# Designing a minibinder for ribosomal protein bL17

The target, large ribosomal subunit protein bL17 from a Clostridiales bacterium: MPGIRKLGKPTDQRIAMLRQQVTDFLDKGKMETTLARAKEIAPLAEKMISLGKKNTLASRRQAMSFITREDVVTKTFKDLSARYAERDGGYTRITRIGTRRGDAAEMAVVELV

The starting binder, 77 residues long: DEDDDDAIDILIILILYFDELVEALVEYGGFEDEEEAEEYVFSFQQELIRALENGDEEEIRRLINIFRSLYRRYFNQ

Modelled complex:
């Protein structure tokens, strides 16, 4: 079947999951995850907010190519960009919240400030 | 696969440092204006995403080699 090659590789899953997590974070403003994932999510989310502040055709194309839901692009360009209009960067905060039992992964909360 | 990890790191760099890459391409890369360089970087991002989603290992390696050549030429000076 055509298209089956898009499934089953860890890299495909990692890219899709990263895009979804950044999209969900921008939508909800807060996320609990591993510290490693929080460190990946935060700078990408901050970049998406900066694209919203720039608010050009090109910046919208960039945001739409990464953010998986168009309503979240709109929210970022309208609501989040206005919220941070007077701030130059530092739109997120990562707070460590200890280790998870089982695999001892270090956990963190990433949130919009 | 180590090429897949490199490709993800490259994609993150392309996204996070988009403006700096565009400026370098206009200044050193023979691009006539920012709009041309912006389109190049954006197209490169899309090609890399597509190659990663399709699991196209040869295309991934080709794109990694192109990026490394560009990075070495314009950013590692």
């Amino acid at each position: 079947m055509p298209g089956i090659r898009k499934l089953g590789k860890p890299t495909d899953q990692r890219i899709a999951m990263l895009r979804q997590q950044v999209t969900d974070f921008l939508d909800k403003g807060k996320m609990e995850t591993t510290l490693a994932r929080a460190k990946e999510i935060a700078p990408l989310a901050e970049k998406m907010i900066s694209l919203g502040k720039k608010n050009t055709l090109a910046s919208r194309r960039q945001a739409m190519s990464f953010i998986t839901r168009e309503d979240v692009v709109t929210k970022t360009f309208k609501d989040l960009s206005a919220r941070y209009a007077e701030r130059d960067g530092g739109y997120t905060r990562i707070t460590r919240i200890g280790t998870r039992r089982g695999d001892a992964a270090e956990m963190a909360v990433v949130e919009l400030v | 696969d180590e090429d897949d990890d490199d490709a993800i790191d490259i994609l993150i760099i392309l996204i996070l440092y988009f403006d700096e890459l565009v400026e370098a391409l206009v200044e050193y890369g023979g691009f006539e204006d920012e709009e041309e360089a912006e389109e190049y970087v954006f197209s490169f991002q899309q090609e890399l995403i597509r190659a990663l989603e399709n699991g196209d290992e040869e295309e991934i390696r080709r794109l990694i080699n192109i990026f490394r050549s560009l990075y070495r030429r314009y950013f590692n000076q």

The site was mostly helical. It combined the target's nonpolar Ile15, Leu18, Pro43, Leu44 and Phe66, its polar Thr11, Gln62 and Ser65, and basic residues including Lys9, Arg14, Lys47, Lys54 and Arg61.

All structures and binding effects here were computed, not measured, and may be mistaken. Each trial made substitutions in the reference, meaning the best binder up to that point.

## Trial 1

With Leu16 to Glu and Gln46 to Thr, predicted binding was poorer. Leu16, on the binder's first helix, had rested against target Pro43 and Leu44, while Gln46, on the second, had hydrogen-bonded to target Ser65. The variant could not be placed reliably. A charge on that nonpolar patch may have been costly, but the effects were inseparable.

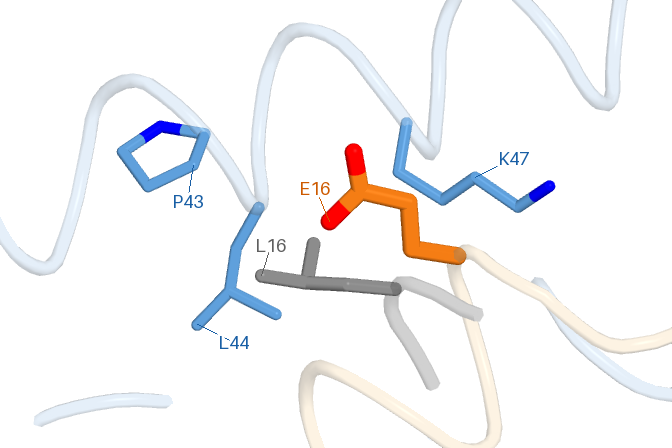
Leu16 to Glu near target Pro43, Leu44 and Lys47, with the old side chain gray, the new one orange and target residues blue. Only one of the repeated predictions is pictured each time, with dashes for its possible hydrogen bonds; only those that persist from model to model count as bonds in the text.

## Trial 2

What Phe18 to Leu, Phe42 to Ile, Leu52 to Lys and Glu57 to His did was sharply reduce predicted binding. Phe18 had lain against target Gln62, and Phe42 against target Arg61, Gln62 and Ser65. Leu52 had touched target Ile15, and Glu57 had paired with target Lys9. With no trustworthy model of the new complex, no single substitution could be blamed.

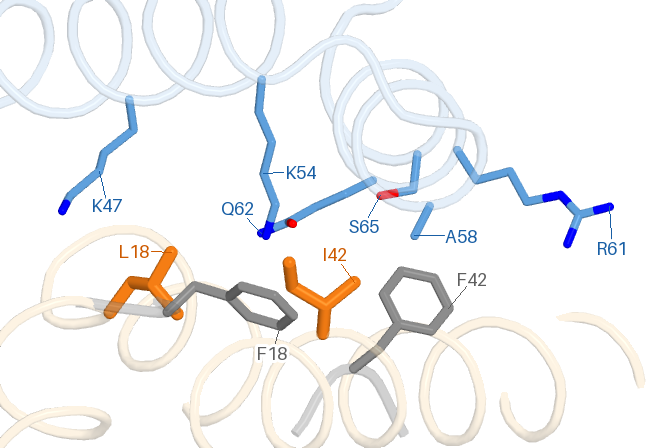
Phe42 to Ile and Phe18 to Leu near target Arg61, Gln62 and Ser65.

## Trial 3

When Glu38 to Tyr and Phe75 to Met were introduced, predicted binding improved greatly, making this the reference. Glu38, on the second helix, had only grazed target Lys54 and Ala58. Tyrosine lay against target Ala58 and Gln62 and hydrogen-bonded to the Ala58 backbone. Binder Leu11 also gained contact with target Ile15, and binder Ile12 with target Leu18 and Leu44. Position 75 made no lasting contact either way, so the new ring was the likelier cause, though it was not tested alone.

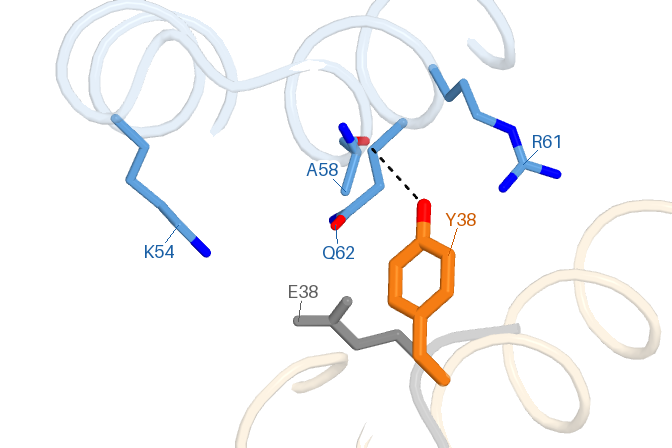
Glu38 to Tyr near target Lys54, Ala58, Arg61 and Gln62.

## Trial 4

Asp4 to Ser and Ile15 to Val yielded a binder predicted to grip about as firmly as the reference, which stayed. Serine kept the contact with target Thr11 and added a hydrogen bond, while the smaller valine still reached target Leu44 and Phe66. Binder Ile8 and Ile12 lost touch with target Thr11 and Leu44, respectively, so small gains and losses may have cancelled.

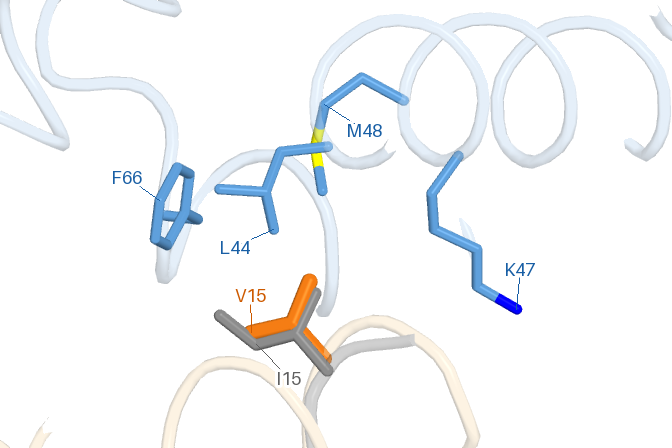
Ile15 to Val near target Leu44, Lys47, Met48 and Phe66.

## Trial 5

The binder was altered by Leu11 to Tyr, and its predicted grip tightened. On the first helix, leucine had touched target Ile15, and the larger ring reached target Phe66 as well. That broader nonpolar coverage apparently outweighed losses elsewhere: binder Ile12 left target Leu44, and binder Glu53 lost its salt bridge to target Arg19 and sat near the like-charged target Asp12. This became the reference.

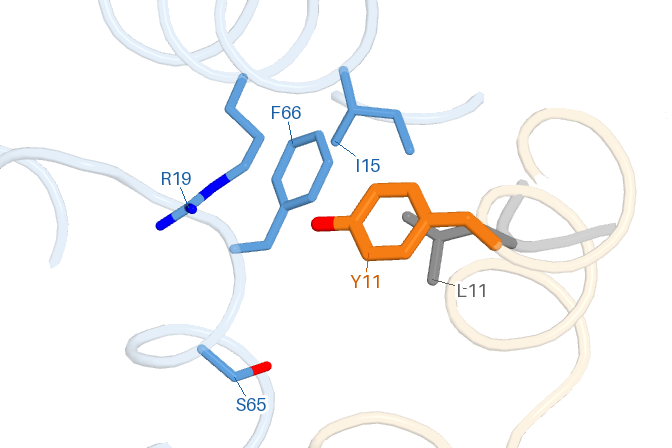
Leu11 to Tyr near target Ile15, Arg19, Ser65 and Phe66.

## Trial 6

With Phe42 to His, binding was expected to be far poorer. The phenyl ring had lain against target Arg61 and Ser65, whereas histidine kept no stable contact, and binder Leu16 lost target Pro43. A smaller, more polar ring seemed unable to cover this surface.

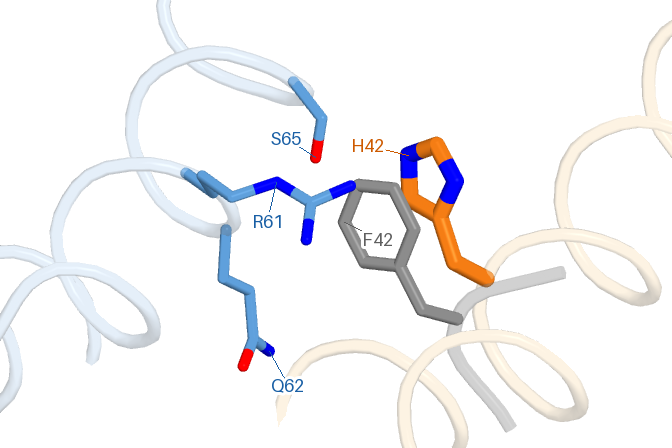
Phe42 to His near target Arg61, Gln62 and Ser65.

## Trial 7

What Ile12 to Leu and Phe18 to Ala did was reduce predicted binding. Leu12 kept target Leu18 and added Leu44, but Ala18 scarcely reached target Gln62. Binder Ile15 lost target Leu44, Tyr38 moved its hydrogen bond from target Ala58 to Lys54, and Asp9 replaced Asp5 as the partner of target Arg14. Removing the ring was the more plausible cost.

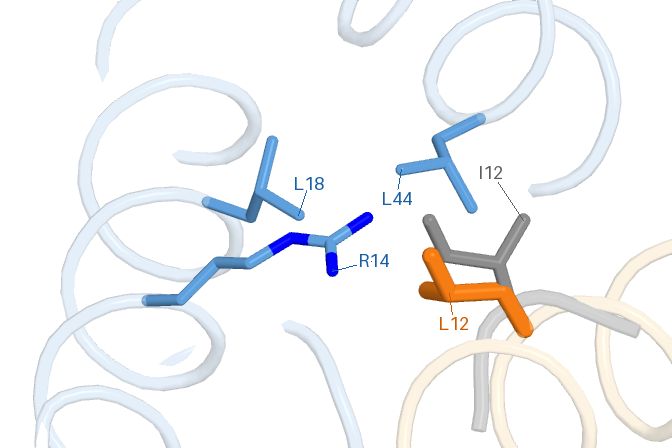
Ile12 to Leu near target Arg14, Leu18 and Leu44.

## Trial 8

When Gln45 to Thr, Leu52 to Gly, Asn54 to Gln and Ile60 to Tyr were introduced, predicted binding declined steeply. Hydrogen bonds from Gln45 to target Ser65 and from the Asn54 backbone to target Lys6 disappeared. Binder positions 52, 4 and 8 all stopped packing against target Thr11, which Tyr60 merely brushed. Glycine may also have destabilized the second helix, though the causes could not be separated.

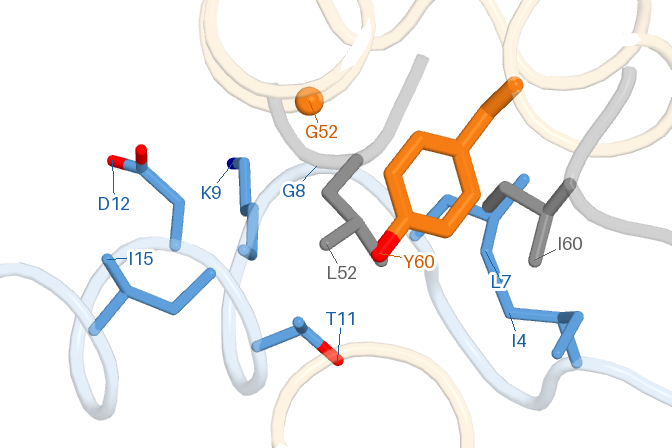
Leu52 to Gly and Ile60 to Tyr near target Gly8, Lys9, Thr11 and Asp12.

## Trial 9

Tyr38 to Phe and Gln45 to Pro yielded a binder predicted to grip less firmly. Phe38 kept target Ala58 and Gln62 but lost the backbone hydrogen bond and the contact with target Arg61. Pro45 gave up the hydrogen bond to target Ser65 and, lacking a backbone NH, could have distorted the second helix.

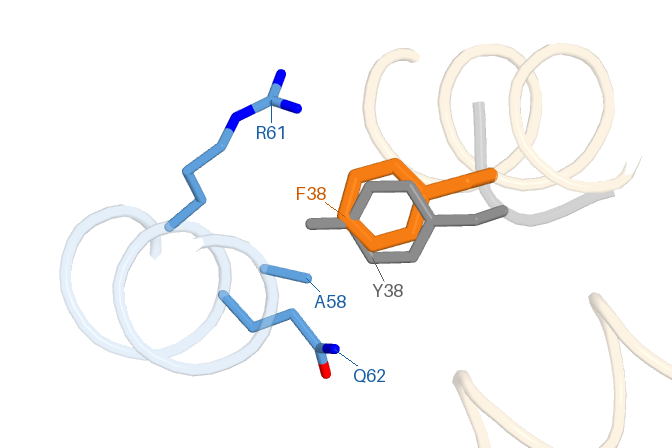
Tyr38 to Phe near target Ala58, Arg61 and Gln62.

## Trial 10

The binder was altered by Gln46 to Trp and Glu53 to Leu, and its predicted grip loosened. Tryptophan settled against target Ser65, which glutamine had only skimmed. Leucine removed the like-charge pairing with target Asp12 and touched target Ala16. Binder Ile49 gained target Ile15, while Leu52 lost target Thr11. These mostly favorable-looking changes did not explain the result.

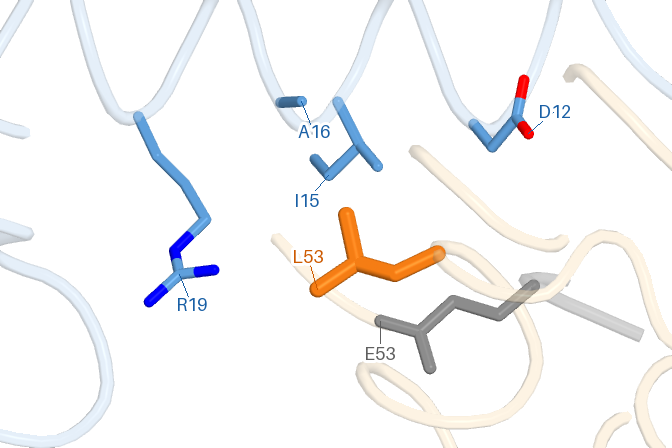
Glu53 to Leu near target Asp12, Ile15, Ala16 and Arg19.

## Trial 11

With Phe42 to Leu, predicted binding was far poorer. Leucine hardly reached target Arg61 and Ser65, and binder Asp5 lost its salt bridge to target Arg14. Together with the histidine result, this suggested a need for a broad, flat, nonpolar face, which can lie along an arginine side chain.

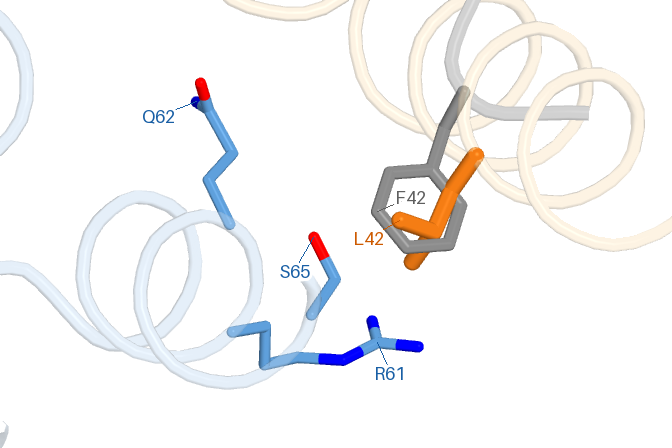
Phe42 to Leu near target Arg61, Gln62 and Ser65.

## Trial 12

What Ile12 to His and Leu16 to Phe did was lower predicted binding. Histidine lost target Leu18, probably being too polar for that patch. Phe16 kept target Pro43 and Leu44 and added Lys47, but binder Asp19 lost its salt bridge to that lysine, perhaps through crowding. Binder Asp5 and Phe42 also parted from target Arg14 and Ser65, respectively.

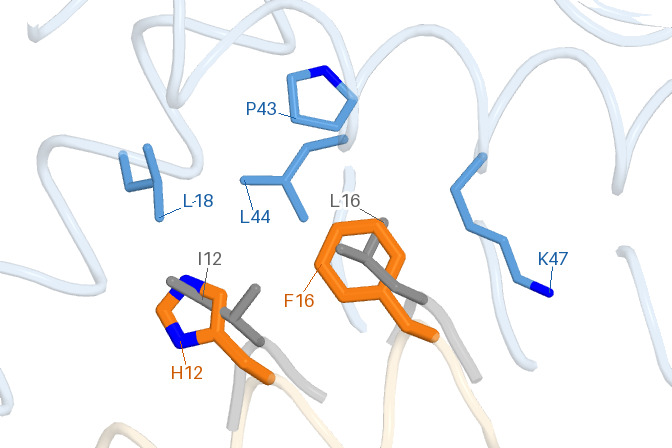
Leu16 to Phe and Ile12 to His near target Leu18, Pro43, Leu44 and Lys47.

## Trial 13

When Ile12 to Leu, Tyr38 to Phe, Tyr40 to Phe and Ile49 to Glu were introduced, predicted binding improved, giving a new reference. Leu12 traded target Leu18 for Leu44, and Phe38 held target Ala58 and Gln62 without the hydrogen bond. Position 40 stayed off the interface, and Glu49 just brushed target Ser65. Binder Asp5 lost target Arg14, and Ile8 lost target Ile15.

The contacts did not explain the gain, although extra negative charge might have suited this basic site. The result did suggest that Ala18 and Pro45 had been the liabilities in trials 7 and 9.

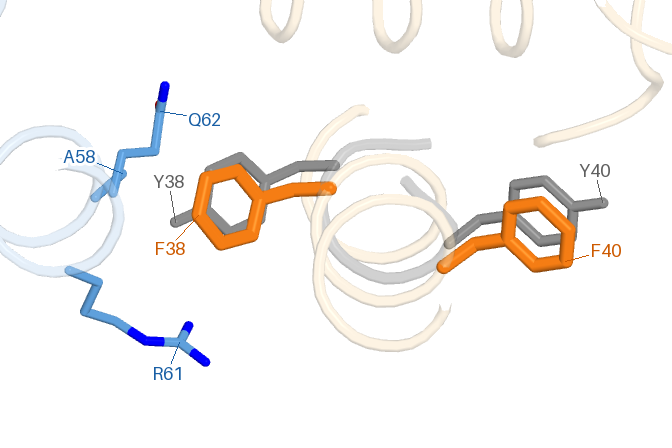
Tyr38 to Phe and Tyr40 to Phe, shown with target Ala58, Arg61 and Gln62.

## Trial 14

Leu16 to Trp yielded a binder predicted to hold the target less firmly. Leucine had fitted against target Pro43, Leu44 and Lys47. Tryptophan packed only against Pro43, with a backbone hydrogen bond to Lys47. New contacts elsewhere, including a hydrogen bond from binder Asp19 to target Gln62, did not compensate. The spot seemed to suit a medium-sized nonpolar side chain.

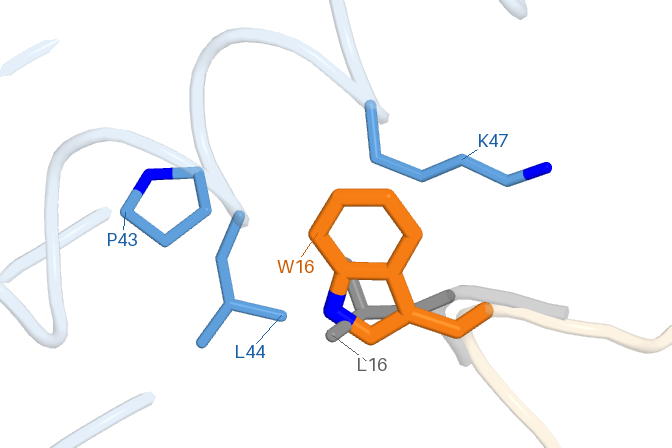
Leu16 to Trp near target Pro43, Leu44 and Lys47.

## Trial 15

The binder was altered by Phe42 to Ala and Glu49 to Asp, and its predicted grip loosened drastically. Neither new residue kept a stable contact. Binder Ile15 also lost target Leu44, Phe38 lost target Gln62, and Gln45 lost target Ser65. Given trials 6 and 11, the missing ring was probably the main cause.

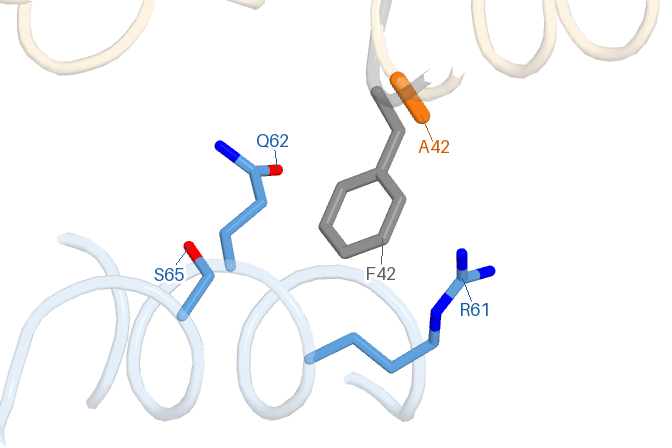
Phe42 to Ala near target Arg61, Gln62 and Ser65.

## Trial 16

With Glu57 to Asp, predicted binding was comparable, and the reference stayed. This third-helix position kept its salt bridge to target Lys9, so either acid apparently reached the flexible lysine. Added contacts, such as binder Ile60 against that same lysine, brought no clear benefit.

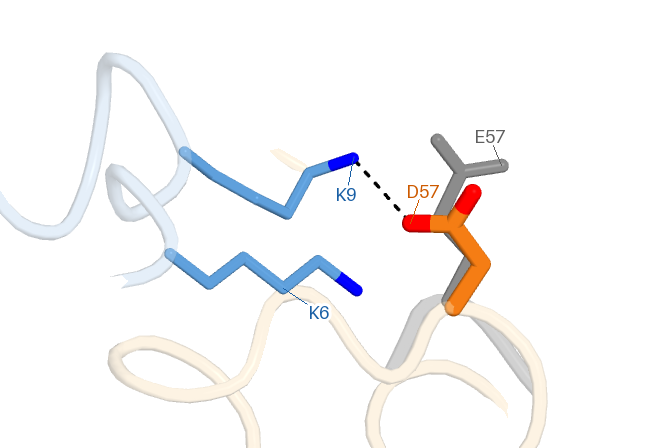
Glu57 to Asp near target Lys6 and Lys9.

## Trial 17

What Asp4 to Ala did was leave predicted binding about where it was, so it was not kept. Alanine gave up a salt bridge to target Lys9 and a hydrogen bond to target Thr11, which it now only grazed. Those bonds may have contributed little, or been offset as binder Glu49 paired with target Arg19 and Ile8 regained target Ile15.

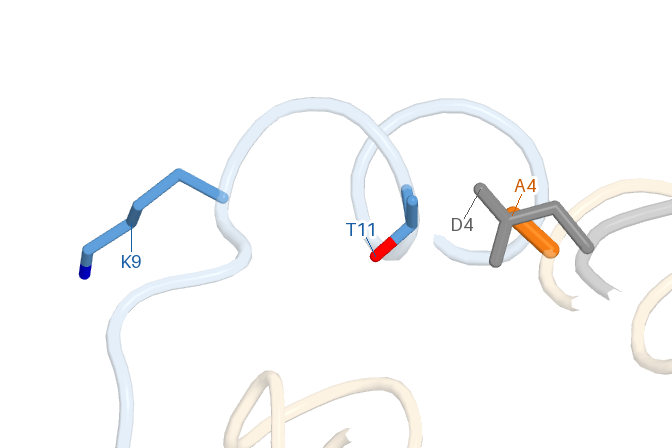
Asp4 to Ala near target Lys9 and Thr11.

## Trial 18

When Glu49 to Asn was introduced, predicted binding declined. The faint second-helix contact with target Ser65 vanished, binder Gln45 lost its hydrogen bond to that serine, and Ile8 left target Thr11. Glutamate's length or charge may have mattered more than its meager direct contact implied.

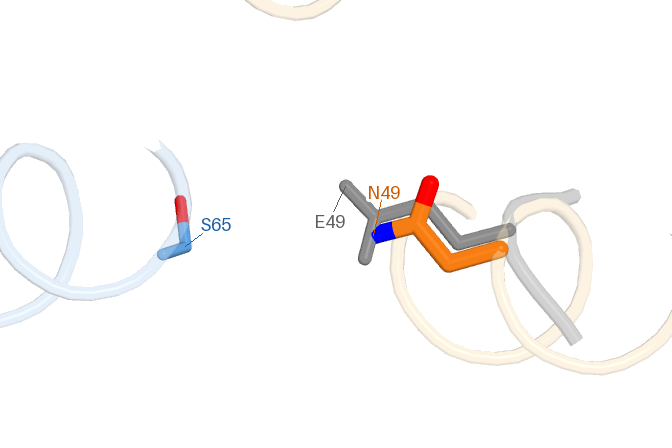
Glu49 to Asn near target Ser65.

## The best design

The best binder came from trial 13 and was predicted to bind far better than the start, with a confidently modelled interface. It carried Leu11 to Tyr, Ile12 to Leu, Glu38 to Phe (by way of Tyr), Tyr40 to Phe, Ile49 to Glu and Phe75 to Met.

Its sequence: DEDDDDAIDIYLILILYFDELVEALVEYGGFEDEEEAFEFVFSFQQELERALENGDEEEIRRLINIFRSLYRRYMNQ

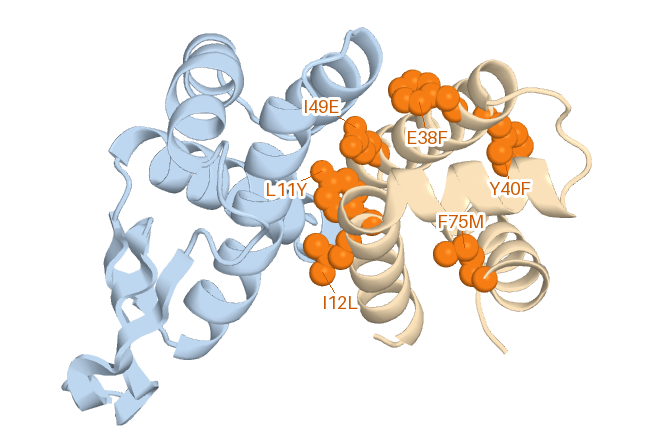
The final complex, with the target pale blue, the binder pale orange and side chains that differ from the start as orange spheres.

## What this target wants

The predictions favored aromatic rings over the target's Ala58 to Ser65 stretch. Binder Phe42 was the clearest requirement, since every variant replacing it fared far worse. Phe or Tyr at 38 and Phe at 18 also looked useful, though neither position was tested alone.

For the target's nonpolar patch of Ile15, Pro43, Leu44 and Phe66, they favored binder Tyr11, Leu or Ile at 12, Ile or Val at 15, and Leu16.

Around these, the favored design placed acids opposite the target's basic residues: Asp19 by Lys47 and Lys54, Glu39 by Arg61, and Glu57 (or Asp) by Lys9. Binder Gln45 hydrogen-bonded to target Ser65, Glu was preferred to Asn at 49, and position 4 was tolerant.

The predictions argued against losing Phe42 or adding bulk at 16 and, less conclusively, against polar residues at 12 or 16 and proline or glycine in the second helix.